Editing a minibinder against a Litoreibacter DUF1223 protein

The target was a DUF1223 domain-containing protein from Litoreibacter. Its binding site consisted mostly of loops, with aromatic side chains and a methionine alongside charged residues.

Target sequence: MRAMKRVLAAAVLGTSIGSGMVGAAIADPVLVELFTSQGCSSCPPADEILGQLTDRDDVVALSLHVDYWDYLGWKDPFASPAFSERQRAYARAAEKTMIYTPQMVVGGRDHVVGTKAMKLAADIQRHAELPDRVQLEVGRTGDTLKIKADMLVDINSDVMVYLVRYDPKKTTKIIKGENSGKTLDYHNVVTDWTALGRWTPSAPLTEEVKISGDNPAVVILQEGMSGPILSVARID

Starting binder, 70 residues: MEEKMNKLAEEIMQEFKEQGMSYEEFAKLMKRKAKEFIEEYVEEDDREEYSLAFKQYMFQEYFAYMAERQ

Modelled complex:
Amino acid sequence: MRAMKRVLAAAVLGTSIGSGMVGAAIADPVLVELFTSQGCSSCPPADEILGQLTDRDDVVALSLHVDYWDYLGWKDPFASPAFSERQRAYARAAEKTMIYTPQMVVGGRDHVVGTKAMKLAADIQRHAELPDRVQLEVGRTGDTLKIKADMLVDINSDVMVYLVRYDPKKTTKIIKGENSGKTLDYHNVVTDWTALGRWTPSAPLTEEVKISGDNPAVVILQEGMSGPILSVARID
Amino acid sequence: MEEKMNKLAEEIMQEFKEQGMSYEEFAKLMKRKAKEFIEEYVEEDDREEYSLAFKQYMFQEYFAYMAERQ
Repeated sequence: MRAMKRVLAAAVLGTSIGSGMVGAAIADPVLVELFTSQGCSSCPPADEILGQLTDRDDVVALSLHVDYWDYLGWKDPFASPAFSERQRAYARAAEKTMIYTPQMVVGGRDHVVGTKAMKLAADIQRHAELPDRVQLEVGRTGDTLKIKADMLVDINSDVMVYLVRYDPKKTTKIIKGENSGKTLDYHNVVTDWTALGRWTPSAPLTEEVKISGDNPAVVILQEGMSGPILSVARID
Repeated sequence: MEEKMNKLAEEIMQEFKEQGMSYEEFAKLMKRKAKEFIEEYVEEDDREEYSLAFKQYMFQEYFAYMAERQ
């Protein structure tokens, strides 16, 4: 009786003191997704704001180029219909039927007109203060990426596991369309978005995947296809 | 709010189709109707978002309709 109580109490105190009391683990970075287009005349200021976020360790900022402005005389070479569909999924989850550019989505939840830097900063801070719900560990050895995730609380939805690759910087001279005559810098331009699978969080996730090349990689854990971002990890 | 916005979008497109409006006539009608709706139903802090979304949606619907007729 006393030995079991001592062991239980020591385990609880030791766990709390050893793990939670060492200055609280730094929260996972906040994912910021910018939906943008080279054919969007109001987008360049938001592209610049996204670029300013790329220096932060507490943010993973990604630029997703949508395809629904390509009809305006300039086909965006970074565009994918998949990114337009991802934006539509976020809109549906928010019970909205209309999408727009530039739009930032913070933590898979908060929608911000992409030029509203103060609101964006406030939303990033609010998400950074949320308690972690999963613990994500990602490591690269050669061409093998190892992904491990553990639940910290109960999660009552399937979790999508995404692998994202991006170009850190692209410069384009725009020669047609609404931005004609501009030379624009783009940061963290998503080039590949792959669903690795669905995690049912009743047991830890363990995955290995092959990746190639030196471009940065990001692993994203998201509830469903358009719910909250549970965790994000960048591997440079 | 979304039901009212969707109904407005449908009404604008129906009027455009029935009257055979030019692009300029459509754009003027759409911008006026959007402004009226947003001023009546949307809180000031959200107006830019709703304006962006509605206008961009309406132009995409216009161009999709015109492309189908080609």

All structures and binding changes here came from a model's predictions for each variant, and none was measured. The starting binder laid helix 3 across the site, while helix 1 met the target's Lys96, Thr97 and Met98. It served as the first lead.

The first mutant was F54V/Y57R, on helix 3, where Phe54 and Tyr57 both rested against target Met98. Predicted affinity decreased sharply. Neither replacement held a steady contact, and binder Glu2 lost its hydrogen bonds to target Thr97. Binder Tyr50 and Ala53 picked up Met98, but apparently could not substitute for the original rings around that greasy side chain.

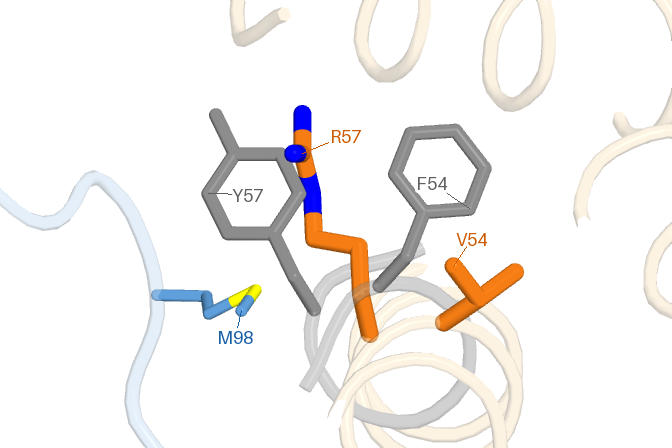
F54V/Y57R beside target Met98, with old side chains in gray, new ones in orange and the target in blue. Only one of the repeated predictions is pictured each time, with dashes for its possible hydrogen bonds; only those that persist from model to model count as bonds in the text.

Q56M/F59L also lay on helix 3. Gln56 had touched the target's Trp69 and Tyr100 and hydrogen-bonded to its Thr101 backbone, while Phe59 grazed target Tyr71. The calculation strongly disfavored the pair. It found no reliable placement for the binder, leaving no contacts to explain the loss.

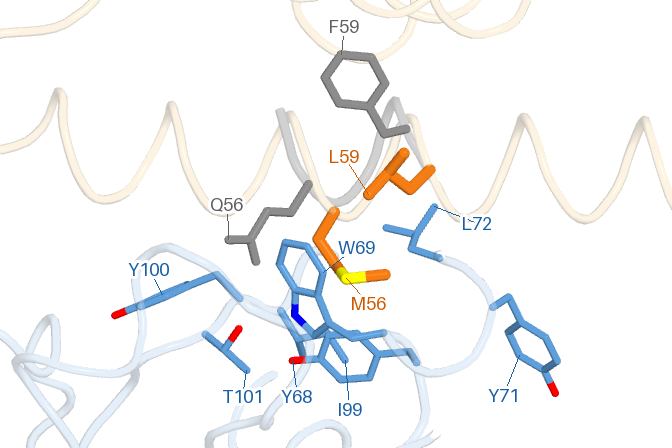
Q56M/F59L among target Trp69, Tyr71, Tyr100 and Thr101.

E2K/E49L replaced two acids near target Lys96. Glu2, on helix 1, hydrogen-bonded to target Thr97; Glu49, on helix 3, formed a salt bridge with Lys96 and met target Tyr100 and Val113. These edits were expected to hurt badly, and the pose became uncertain. Removing negative charges and adding a positive one near a lysine may have spoiled the electrostatic match.

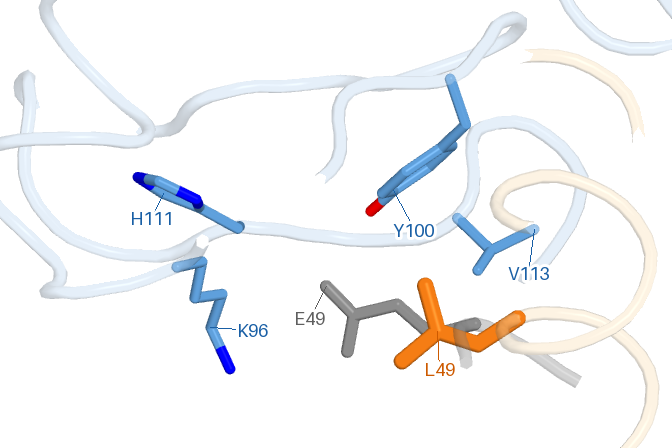
E49L with target Lys96, Tyr100 and Val113.

E2D/Q56N shortened by one carbon each the side chains that hydrogen-bonded to target Thr97 and Thr101. A large decrease in predicted affinity followed. Asp2 kept only the bond to the Thr97 backbone, Asn56 bonded to the backbone of target Ile99 instead, and binder Glu49 lost its hydrogen bond to target Tyr100. Similar chemistry with less reach seemed to fit poorly at one or both positions.

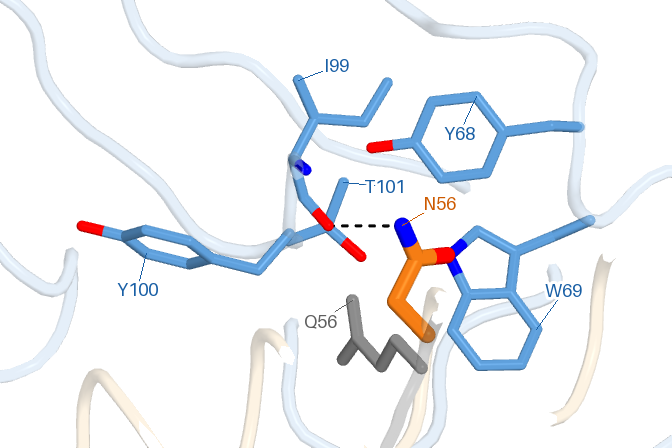
Q56N with target Trp69, Ile99, Tyr100 and Thr101.

In Q56M/F63L, methionine again replaced the glutamine bonded to target Thr101, and leucine replaced a helix 3 ring lying against target Tyr71 and Leu72. The mutant was predicted to be very harmful. Met56 touched target Tyr68, Trp69, Ile99 and Tyr100, but Leu63 reached only Tyr71, and helix 1 lost some hydrogen bonding to target Thr97. A flexible methionine or the missing ring could have been responsible.

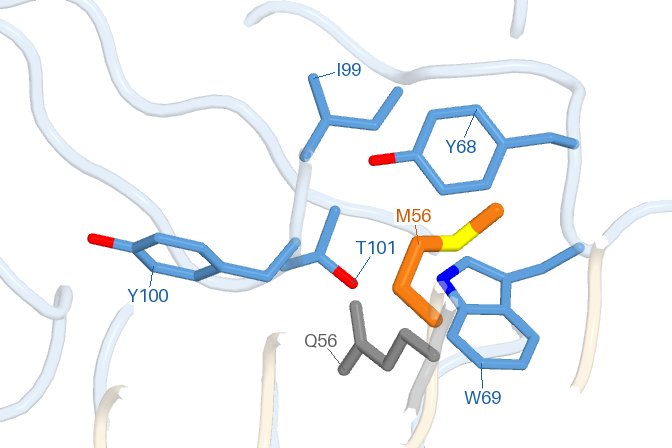
Q56M with target Tyr68, Trp69, Ile99 and Tyr100.

L52Y/Q56F put aromatic rings on neighboring turns of helix 3, where Leu52 and Gln56 had both contacted target Tyr100. Predicted affinity fell steeply. No dependable pose emerged, so crowding against the target's own rings was only a possible explanation.

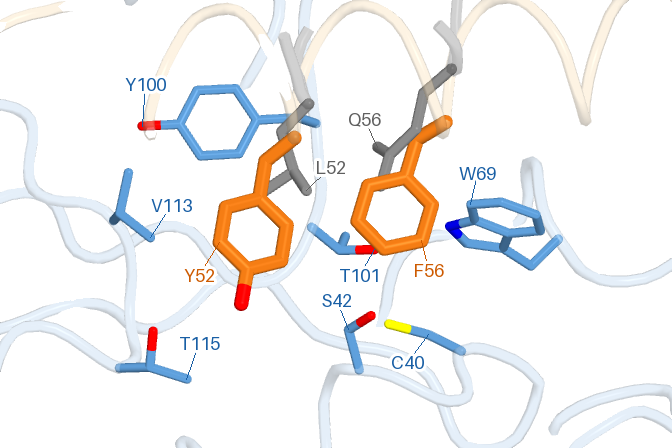
L52Y/Q56F near target Trp69, Tyr100 and Val113.

E48D/A53V altered helix 3 at Glu48, which formed a salt bridge with target Lys116, and Ala53, which touched target Tyr100. The pair was predicted to be harmless but no help, and was not kept. Asp48 had no steady partner, and binder Glu49 lost its bridge to target Lys96. However, Val53 reached target Met98 as well as Tyr100, and binder Gln60 bonded to the target's Ile99 backbone, perhaps offsetting those losses.

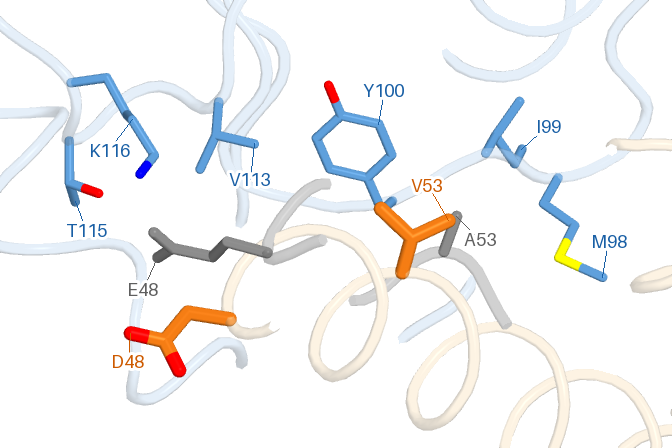
E48D/A53V with target Met98, Tyr100 and Lys116.

Y23K/Q56V changed Tyr23 on helix 2, which had no steady target contact, and Gln56, which sat against target Trp69 and Tyr100 and bonded to Thr101. Predicted affinity increased, and this mutant became the current lead. Val56 gave up the hydrogen bond and nestled against target Tyr68, Trp69 and Ile99, while Lys23 touched target Leu72. Binder Glu48 gained a hydrogen bond to target Thr115 and binder Lys55 met Trp69, although helix 1 lost some contacts. A compact, branched hydrophobe may have suited this aromatic patch better than polar or larger residues, but the two edits were not tested separately.

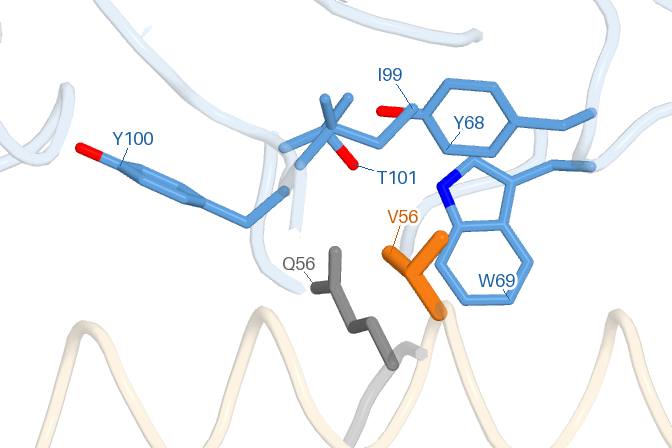
Q56V among target Tyr68, Trp69 and Ile99.

E49D/K55H was made on that new background. Glu49 paired with target Lys96 and touched Tyr100 and Val113, while Lys55, on helix 3, lay against target Trp69 and formed a salt bridge with Glu178. The mutant was heavily disfavored by the calculation and could not be placed with confidence. Both bridges were plausibly at risk, since aspartate is shorter and histidine is mostly uncharged.

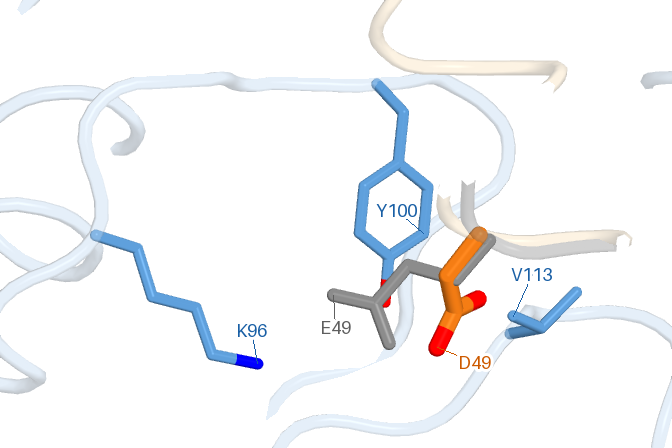
E49D, laid onto the earlier design's pose, with target Lys96, Tyr100 and Val113.

N6K/F59Y edited Asn6 on helix 1, which by then had no steady contact, and Phe59, which now leaned on target Trp69 and Leu72. The calculation favored this mutant, and it became the current lead, retaining Y23K/Q56V. Lys6 lay against target Met98, and binder Glu2 gained hydrogen bonds to the target backbone at Thr97 and Met98. Tyr59 kept the old ring's partners, while binder Lys23 drew back from Leu72. Lysine's long hydrocarbon stem may have helped seat helix 1, though a contribution from tyrosine could not be excluded.

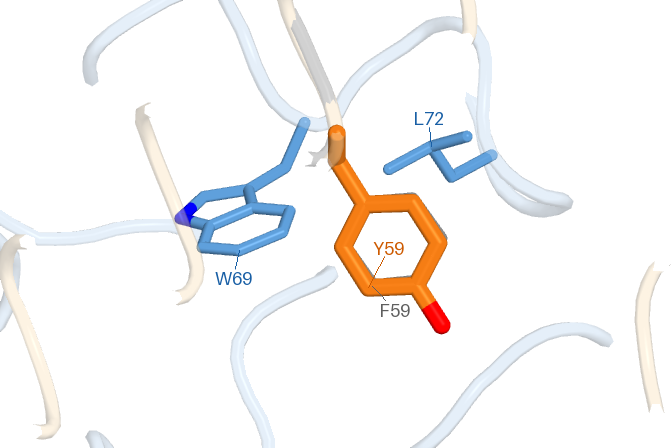
F59Y beside target Trp69 and Leu72.

E48W/K55H replaced Glu48, which engaged target Val113, Thr115 and Lys116, and Lys55, the partner of target Trp69 and Glu178. Predicted affinity dropped far below that of the current lead. The pose was unreliable, but removing two complementary charges was a likely cause, possibly compounded by tryptophan's bulk.

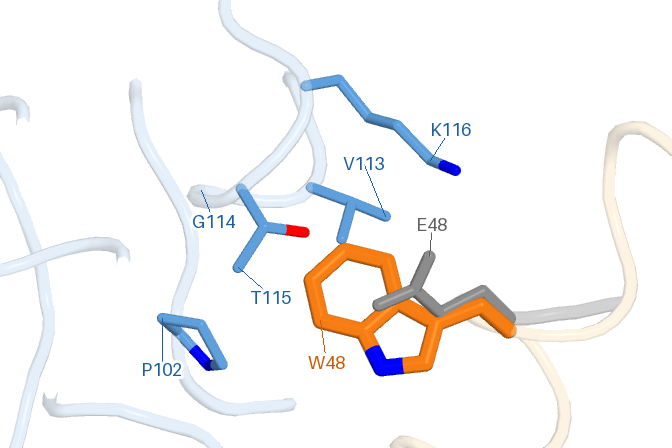
E48W, laid onto the earlier design's pose, with target Val113, Thr115 and Lys116.

E49D/F63Q shortened the acid that bridged to target Lys96 and put an amide in place of the ring on target Tyr71. It was expected to hurt greatly. Asp49 kept target Val113 but lost Lys96 and Tyr100, whereas Gln63 still touched Tyr71. This suggested that glutamate's reach mattered, although glutamine may also have been a poorer partner for an aromatic ring.

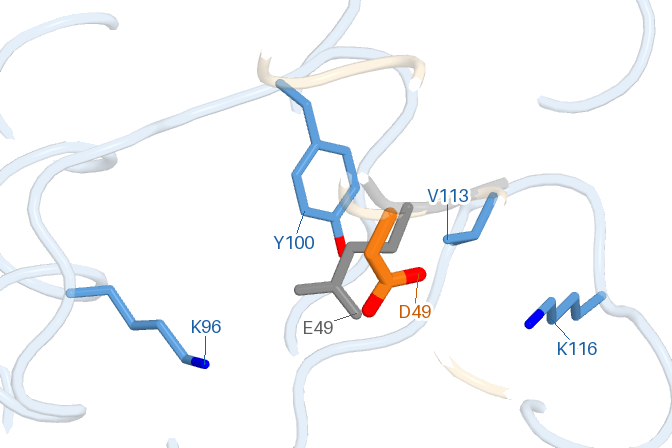
E49D with target Lys96, Tyr100 and Val113.

In A53M/F54L, the old alanine only brushed target Met98, Ile99 and Tyr100, and Phe54 no longer had a steady contact. Predicted affinity was essentially unchanged, so the current lead stood. Met53 settled against Met98 and Tyr100, binder Val56 also reached Tyr100, and Leu54 stayed disengaged. The added contacts brought no evident benefit, and the ring at position 54 appeared dispensable here.

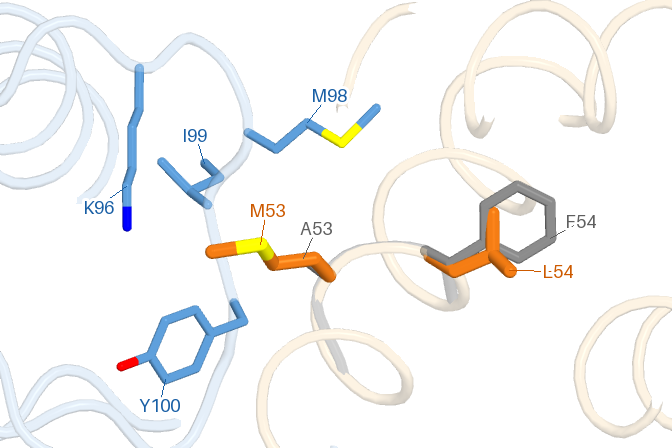
A53M/F54L near target Met98, Ile99 and Tyr100.

D45E/A53M combined the same replacement of the lightly engaged alanine with an edit at Asp45, a helix 3 residue without a steady target partner. The calculation was indifferent, and neither edit was carried forward. Met53 again met target Met98 and Tyr100, while Glu45 found no lasting contact. Position 53 seemed to accept a larger hydrophobe without needing one.

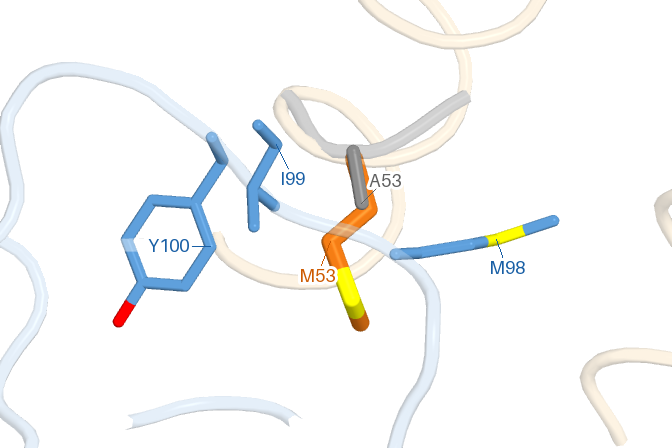
A53M with target Met98, Ile99 and Tyr100.

E48F/Y59F exchanged the acid held by target Thr115 and Lys116 for a ring, and removed the hydroxyl from the tyrosine on target Trp69 and Leu72. This was predicted to be severely harmful, with no trustworthy pose. Earlier leads had docked with Phe59, so suspicion fell mainly on position 48, where phenylalanine could supply neither a side-chain hydrogen bond nor a salt bridge.

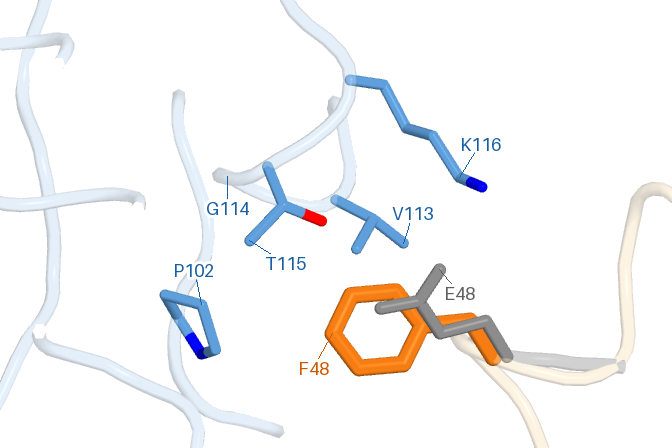
E48F, laid onto the earlier design's pose, with target Val113, Thr115 and Lys116.

K55S/Y57K changed the lysine spanning target Trp69 and Glu178 and the tyrosine covering target Met98. Predicted affinity decreased by a wide margin. The binder adopted a different pose, with Ser55 hydrogen-bonded to the target's Gln52 and Lys57 lacking a steady contact. The two old side chains had probably helped hold helix 3 in place.

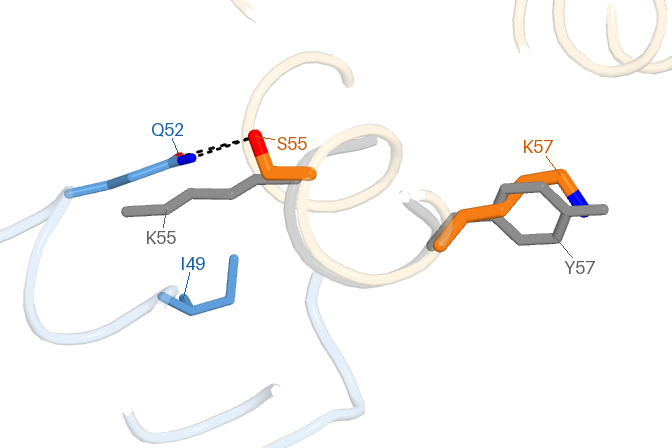
K55S/Y57K near target Ile49 and Gln52, with the old binder laid onto the new pose.

K23Q/K55A replaced Lys23, which only skimmed target Leu72, and Lys55, still engaged with target Trp69 and Glu178. The calculation disfavored it, though less severely than the other losing mutants. Gln23 skimmed Leu72 much as before, while Ala55 lost the salt bridge and scarcely reached Trp69. That made position 55 the likelier source of the decrease.

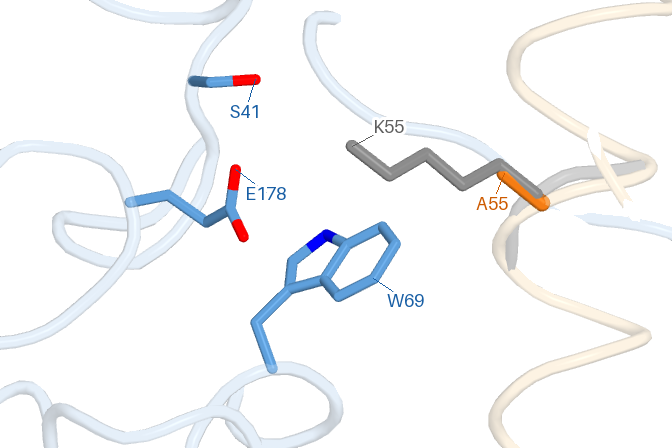
K55A with target Ser41, Trp69 and Glu178.

The best design overall was N6K/Y23K/Q56V/F59Y. Its interface was confidently modelled, and its predicted affinity was far above that of the start.

Final sequence: MEEKMKKLAEEIMQEFKEQGMSKEEFAKLMKRKAKEFIEEYVEEDDREEYSLAFKVYMYQEYFAYMAERQ

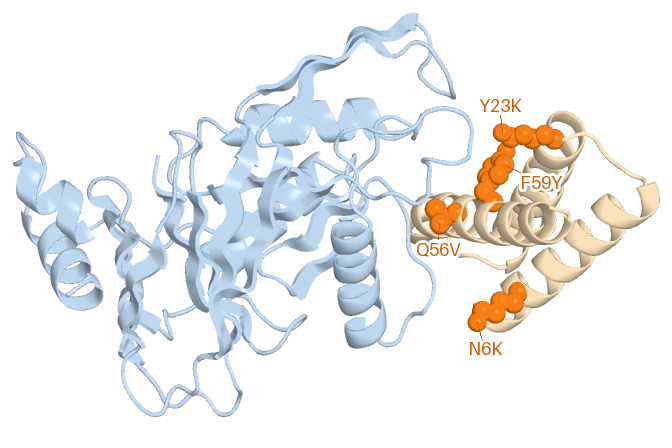
The whole final complex, with the target in pale blue, the binder in pale orange and the side chains of N6K/Y23K/Q56V/F59Y as orange spheres.

The predictions favored a helix with hydrophobic contacts supported by complementary charges, although paired edits left each position's role an inference. The preferred binder had a compact valine at 56 against target Tyr68, Trp69 and Ile99, and leucine at 52 on target Tyr100. Its aromatic rings at 57, 59 and 63 met the target's Met98, its Trp69 and Leu72, and its Tyr71, respectively. Long charged side chains completed helix 3: binder Glu48 for target Thr115 and Lys116, binder Glu49 for target Lys96, and binder Lys55 for target Trp69 and Glu178. On helix 1, the favored arrangement had Glu2 bonded to the target backbone, with Met5 and Lys6 against target Met98.

The calculation tolerated valine or methionine at binder position 53, along with the accompanying Asp48, Leu54 or Glu45, but did not reward them. It disfavored mutants that put rings at 48, 52 or 56, used methionine or asparagine at 56, shortened or removed the acids at 2 and 49, replaced Lys55, or gave up the rings at 57 and 63.